# Mutating a minibinder against a Nitrobacter phage protein

The starting design is a 71-residue minibinder that lays four strands and their adjoining loops against a largely helical surface of its target, a phage protein from Nitrobacter (possibly one domain of it). All structures and effects on binding described here are computed rather than measured.

Target sequence: MLQIPETSSALKPMPIKRRRKRTPSPFDVIDKNISPVTGEGDLEGELDRLAASNEASAMVGIYWAYVGAAEAILGEDNKPRAETAADFLGGEWCHLINKSYAVADRLKRIPVTRGNAYLVAAALMHAASAMGANLTEIAAVAGALAVREAEAR

Starting design: SRVRFDPPDGARSGTIRSVELLGGSDDRDRIVLDLRVTFEDGSEPRTYRVIFDRTVHPPNLYLDEIPPPPQ

The two are predicted to dock like this:
Amino acid sequence: MLQIPETSSALKPMPIKRRRKRTPSPFDVIDKNISPVTGEGDLEGELDRLAASNEASAMVGIYWAYVGAAEAILGEDNKPRAETAADFLGGEWCHLINKSYAVADRLKRIPVTRGNAYLVAAALMHAASAMGANLTEIAAVAGALAVREAEAR
Amino acid sequence: SRVRFDPPDGARSGTIRSVELLGGSDDRDRIVLDLRVTFEDGSEPRTYRVIFDRTVHPPNLYLDEIPPPPQ
């Protein structure tokens, strides 16, 4: 369940991996998402910390990194030869997508500001669509946030 | 910023009271939402089209004001 209510509500969409040293390294993210037996870090704890610090831009960056990794797995092995590798890589794709949903769940709890509304709305809209939300549910999340960002004071 | 949602005449007239979905689509390449927005200050409702273009990574999200439907 995505649980994307109309929550009200940053800057550079390209996540800044080196910003504040709080961005997980690509190696840490890939290792945790590919190996189900790794002693992975506490992703939920890191997301809670970022949310408590209102680091919406960093969280949005993490969201898109998980989505991008999942799409790369699908694109590299599955397009032309999907039938032979589909079940094996489908499991890894699902793990990465589920991590992106964990990020989206935390994003819905961050106070939406004029400066972060678009970034948060785009990520939540993508997550809601990926989870099968209907257009009314997507509109309740993304449309209100996007319009609020456009509504200047 | 690489994506801006600053409509020229935008919804700058007040706090949003409601957002109503008039129509839209969600397919592999994009999500489109046509929205009627009403405002707390009683300003005339405005109609927006939100387009979420996921043919690129990260996706582009943009907003246009469009004419209200004829009814």
């Amino acid at each position: 369940m995505l649980q994307i209510p109309e929550t009200s509500s940053a800057l550079k969409p390209m996540p800044i991996k080196r910003r504040r040293k709080r961005t997980p390294s690509p190696f840490d993210v890939i290792d945790k998402n590919i190996s189900p037996v790794t002693g992975e870090g506490d992703l939920e704890g890191e997301l809670d910390r970022l949310a408590a610090s209102n680091e919406a831009s960093a969280m949005v960056g993490i969201y898109w990194a998980y989505v991008g990794a999942a799409e790369a797995i699908l694109g590299e092995d599955n397009k032309p030869r999907a039938e032979t590798a589909a079940d094996f890589l489908g499991g890894e794709w699902c793990h990465l997508i589920n991590k992106s949903y964990a990020v989206a769940d935390r994003l819905k709890r961050i106070p939406v500001t004029r400066g972060n509304a678009y970034l948060v709305a785009a990520a939540l809209m993508h997550a809601a669509s990926a989870m099968g939300a209907n257009l009314t549910e997507i509109a309740a999340v993304a449309g209100a946030l996007a319009v609020r960002e456009a509504e200047a004071r | 910023s690489r994506v801006r949602f600053d409509p020229p005449d935008g919804a700058r007239s007040g706090t949003i009271r409601s957002v109503e979905l008039l129509g839209g689509s969600d397919d592999r390449d994009r999500i489109v939402l046509d929205l009627r927005v009403t405002f707390e200050d009683g300003s005339e409702p405005r109609t927006y089209r939100v387009i979420f273009d996921r043919t690129v990574h990260p996706p582009n999200l943009y907003l246009d004001e469009i004419p209200p439907p004829p009814q």

Binder L21 and L33 lie against target A139, while binder F52 and L61 cover the helix from target Y118 to H126. Binder H57 and P59 rest on target W64, and binder D26 and R54 hydrogen-bond to target S129. Each step mutates the binder and is compared with the baseline, the best design so far.

## Step 1: P7→S/D26→F/Y48→V

P7→S/D26→F/Y48→V scores far below the starting design and yields no reliable pose. Phenylalanine cannot form the side-chain hydrogen bond of binder D26 to target S129, and valine has less reach than Y48, which lay on target V147. Either may matter, as may losing the rigid proline, although it had no steady contact.

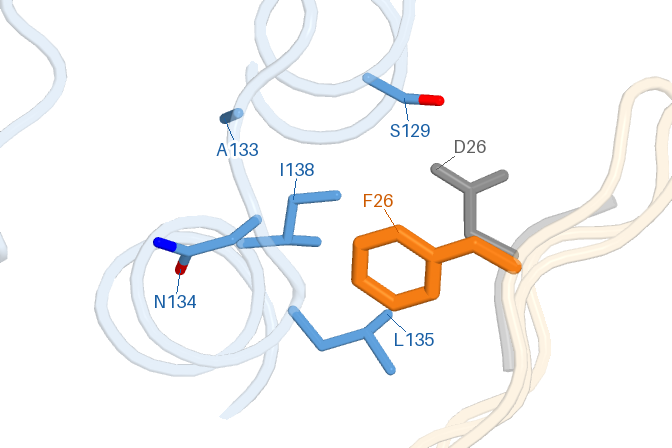
D26→F overlaid on the earlier pose near target S129 and L135, with the old side chain gray, the new one orange and target residues blue. Here and below, any dashes link polar atoms that lie close in one sampled model; the description keeps to bonds found in a majority of the models.

## Step 2: D26→E/R54→K

D26→E/R54→K is predicted to stabilize the complex and becomes the baseline. Binder E26, one carbon longer than aspartate, keeps the hydrogen bond to target S129, which K54 only grazes. The pose shifts, and binder I31 leaves target M125. The contacts do not explain the gain.

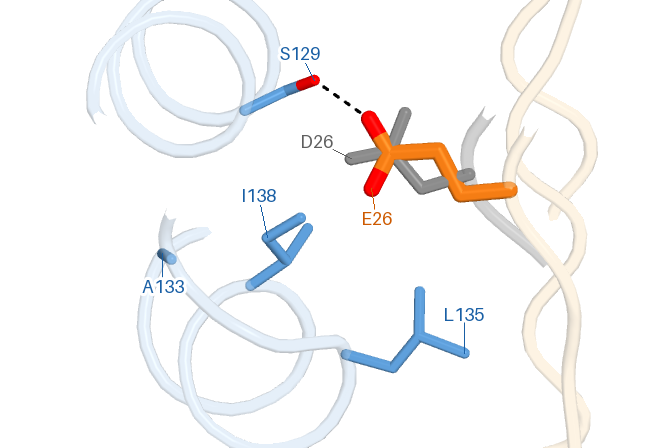
D26→E beside target S129, A133, L135 and I138.

## Step 3: G24→P

The calculation strongly disfavors G24→P and cannot place the variant with confidence. Binder G24, in the first strand, only brushes target L135, so the likely cause is in the backbone: proline forbids many conformations open to glycine and lacks the amide hydrogen used in strand pairing.

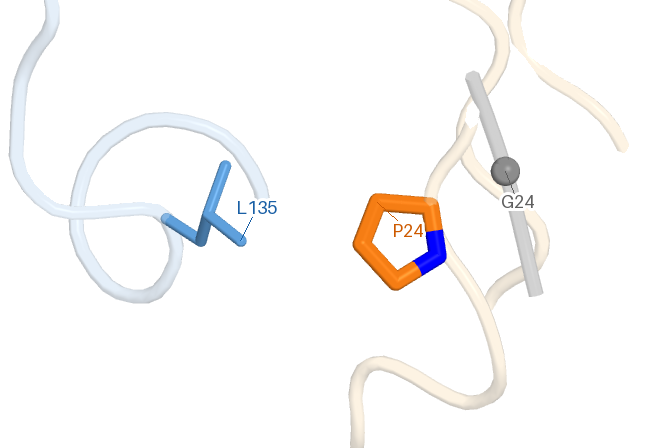
G24→P next to target L135.

## Step 4: L63→F

L63→F comes out ahead in the prediction and is carried forward. In the binder's fourth strand, leucine lay on target A146, V147 and A150; phenylalanine instead meets L145, A146 and E149. As the pose adjusts, binder V19 reaches target G143, binder V50 meets target L145, and binder K54 hydrogen-bonds to target S129. The broader ring probably covers this helix face more fully.

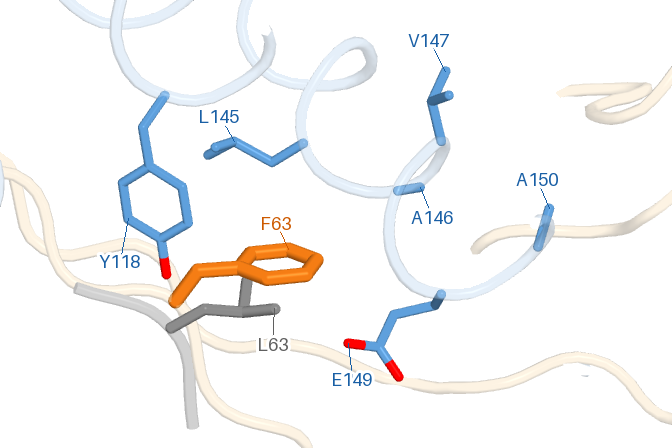
L63→F among target Y118, L145, A146 and E149.

## Step 5: R12→I/L35→M/H57→F

R12→I/L35→M/H57→F scores above the baseline and replaces it. Where binder R12 had no steady partner, I12 contacts target V112 and V147. Binder position 35, in the second strand, moves from target A139 to A142, and the loop residue F57 adds target G68 to the histidine's contacts with W64 and V67. The shifted pose also pairs binder R46 with target E149 in a salt bridge. Nonpolar side chains plausibly suit these nonpolar patches, but no single mutation can be credited.

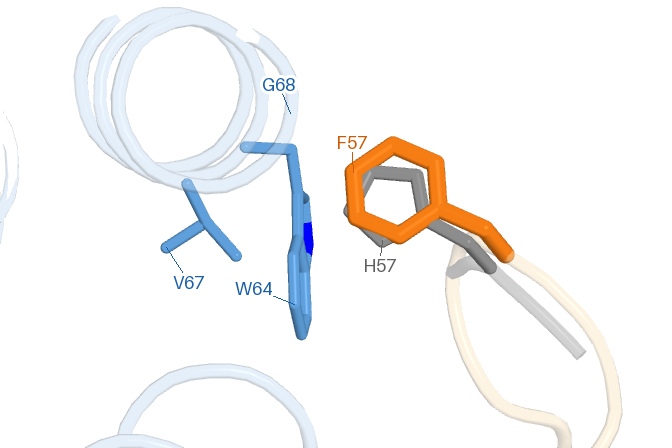
H57→F with target W64, V67 and G68.

## Step 6: G10→R/V37→S/F52→Y

G10→R/V37→S/F52→Y is predicted to destabilize the complex greatly. Binder Y52, in the third strand, keeps the ring's contacts and adds a hydrogen bond to the backbone of target A122, while binder R10 merely skims target R153. Binder S37 gives up valine's contact with target A146, and further packing is lost as the pose moves. These losses may outweigh the new bond.

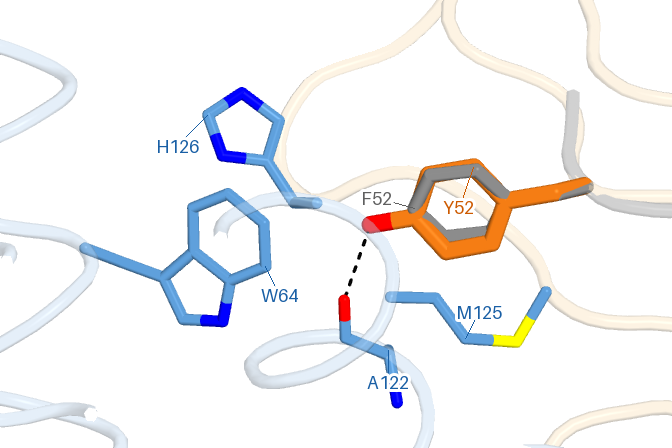
F52→Y with target W64, A122, M125 and H126.

## Step 7: I16→E/E44→F/R46→H

I16→E/E44→F/R46→H falls far behind in the prediction. Binder E16 loses isoleucine's contact with target A146, binder H46 loses the salt bridge to target E149, and binder position 44 stays out of the interface. A charge is probably a poor match for the nonpolar surface facing position 16, though the effects cannot be separated.

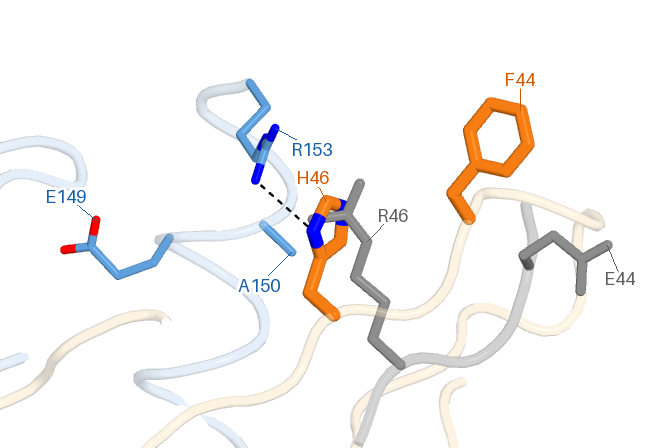
R46→H and E44→F, shown with target E149, A150 and R153.

## Step 8: R2→K/F52→Y/L61→F

R2→K/F52→Y/L61→F scores below the baseline. Binder K2 hardly reaches the target, and Y52 again bonds to the backbone of target A122. In the fourth strand, binder F61 keeps target Y118, A122 and L145 but loses A121 and M125, suggesting that a flat ring fits here less well than leucine. The salt bridge from binder R46 also disappears.

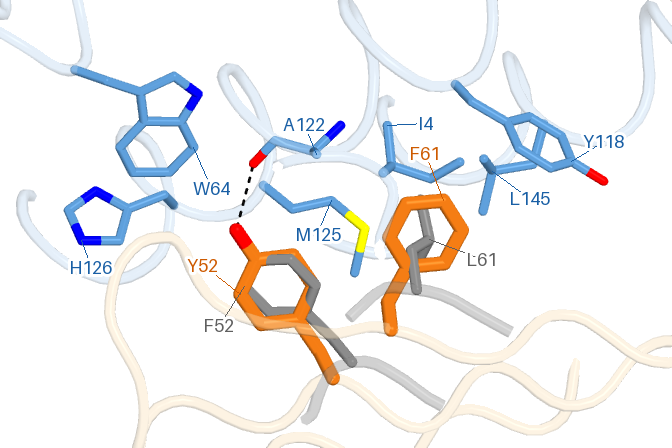
L61→F and F52→Y among target Y118, A122, M125, H126 and L145.

## Step 9: L33→Y

L33→Y is heavily disfavored by the calculation, and no dependable pose emerges. Binder L33 projects from the second strand onto target L135, I138 and A139. Tyrosine is probably too long, or its hydroxyl too polar, for this site.

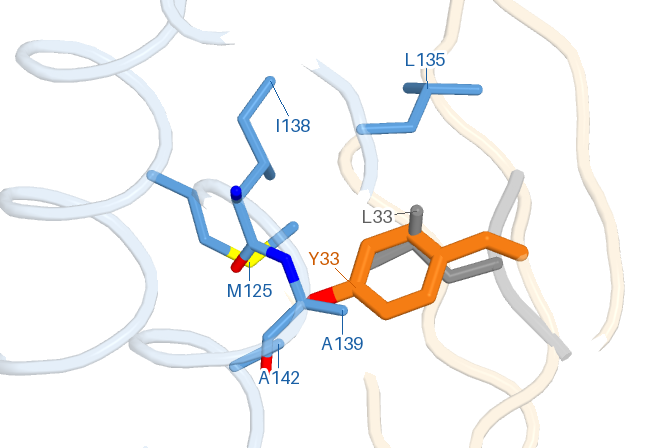
L33→Y overlaid on the earlier pose near target L135, I138 and A139.

## Step 10: K54→I/F63→V

K54→I/F63→V comes out far behind in the prediction. Binder K54 only grazes target S129 in the current baseline, whereas F63 spans target Y118, L145, A146 and E149. Neither replacement holds a steady contact, and the binder shifts. Loss of the large ring is the likelier cause.

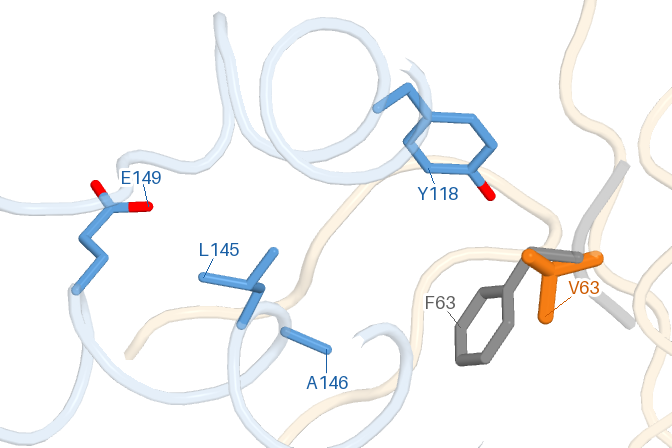
F63→V with target Y118, L145, A146 and E149.

## Step 11: L21→N/M35→L/F39→A

A large destabilization is predicted for L21→N/M35→L/F39→A. Binder L21 covered target L135, T136 and A139, but asparagine retains only A139. Binder position 35 returns from target A142 to A139, and binder A39 no longer reaches target A150. Thinner nonpolar packing along the first two strands may account for the result.

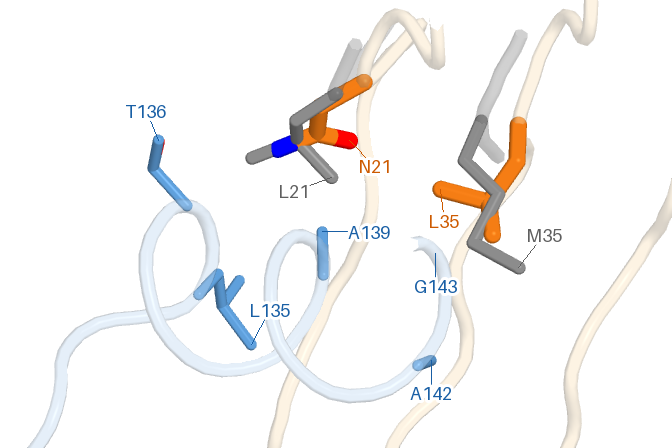
L21→N and M35→L near target L135, T136, A139 and A142.

## Step 12: T15→K/F57→D/F63→I

T15→K/F57→D/F63→I scores far below the baseline, and its placement is uncertain. Binder T15 was peripheral, so the removal of both rings probably matters more. Aspartate brings a charge to the position facing target W64 and V67, and isoleucine offers less surface to target L145 and A146.

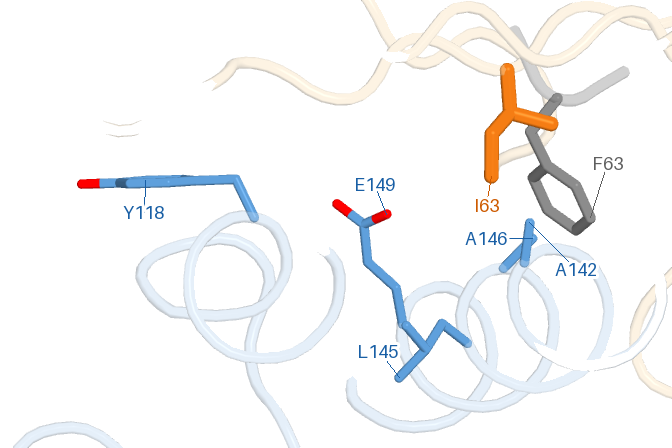
F63→I with target Y118, L145, A146 and E149.

## Step 13: I16→L

I16→L scores about level with the baseline and is not kept. Binder L16 touches target G143 and V147 as well as A146, and other contacts appear elsewhere, while binder I31 leaves target I138. This loop position seems to accept either isomer, and the wider contact brings no clear predicted gain.

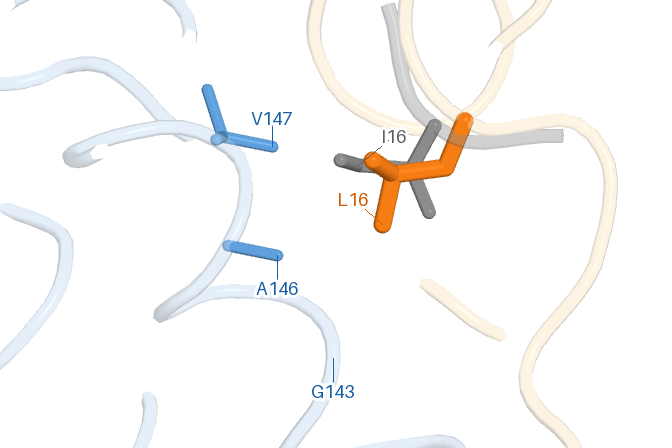
I16→L beside target G143, A146 and V147.

## Step 14: I12→L

The prediction is essentially unchanged by I12→L, so isoleucine stays. Binder L12 abandons target V112 and V147 and only skims A140, G143 and A144. Binder T15 takes up contact with target V147, perhaps compensating. The salt bridge from binder R46 is lost too, which suggests that it is dispensable.

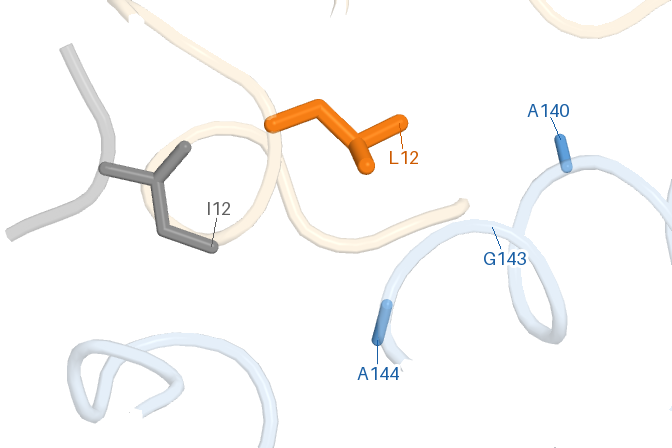
I12→L near target A140, G143 and A144, with the old binder overlaid on the new pose.

## Step 15: G10→A/L21→F

G10→A/L21→F is strongly disfavored by the calculation. Binder F21 meets the same target residues as leucine, and A10 has no steady partner. The pose shifts, however, separating binder L33 from target L135 and binder I12 from target V112. The bulkier ring may displace its neighbors, or the loop may need glycine's flexibility.

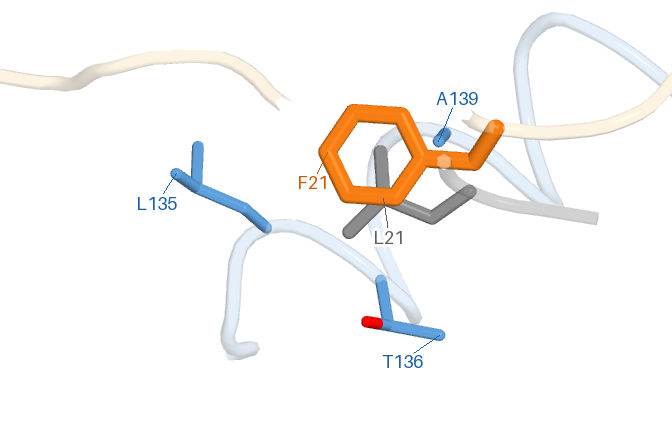
L21→F against target L135, T136 and A139.

## Step 16: I12→V/L61→R

I12→V/L61→R is predicted to destabilize the complex. Binder V12 makes only glancing contacts. Binder R61 lies against target Y118 and hydrogen-bonds to its backbone but gives up A121, A122, M125 and L145. Since position 12 lost its packing without evident cost in step 14, the charge in leucine's nonpolar site is the more plausible cause.

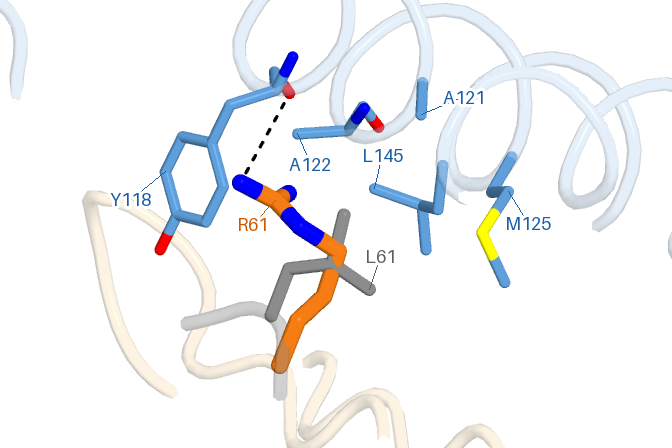
L61→R among target Y118, A121, A122, M125 and L145.

## The resulting design and what the target favors

The best design is that of step 5, which carries R12→I/D26→E/L35→M/R54→K/H57→F/L63→F. It scores far above the starting design, and its interface is predicted with confidence.

Final sequence: SRVRFDPPDGAISGTIRSVELLGGSEDRDRIVLDMRVTFEDGSEPRTYRVIFDKTVFPPNLYFDEIPPPPQ

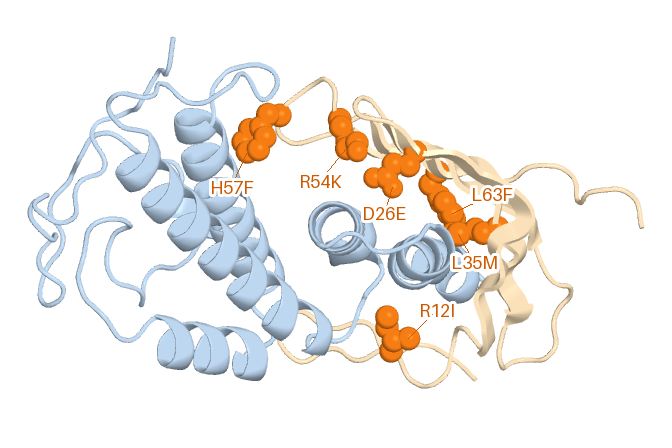
The whole final complex, with the target pale blue, the binder pale orange and side chains that differ from the start as orange spheres.

The predictions favor a broad nonpolar face fitted to alanine-rich helices. Binder V19, L21, I31, L33, M35 and V37 supply nonaromatic packing along target L135 to A146, and leucine at binder position 61 bridges target Y118, M125 and L145. Phenylalanine is favored at binder position 63, the only gain traced to a single mutation. Rings also serve at binder position 52, facing target M125, and at 57, facing target W64, though that evidence comes from combined mutations. Among the polar contacts, binder E26 hydrogen-bonds to target S129, while the salt bridge from binder R46 appears optional. Binder positions 12 and 16 accept isoleucine or leucine.

The calculations disfavor proline at binder position 24 and tyrosine at 33. With less certainty about individual causes, they also argue against charges at binder positions 16, 57 and 61, polar side chains at 21 and 37, rings at 21 and 61, tyrosine at 52, and smaller branched side chains at 63.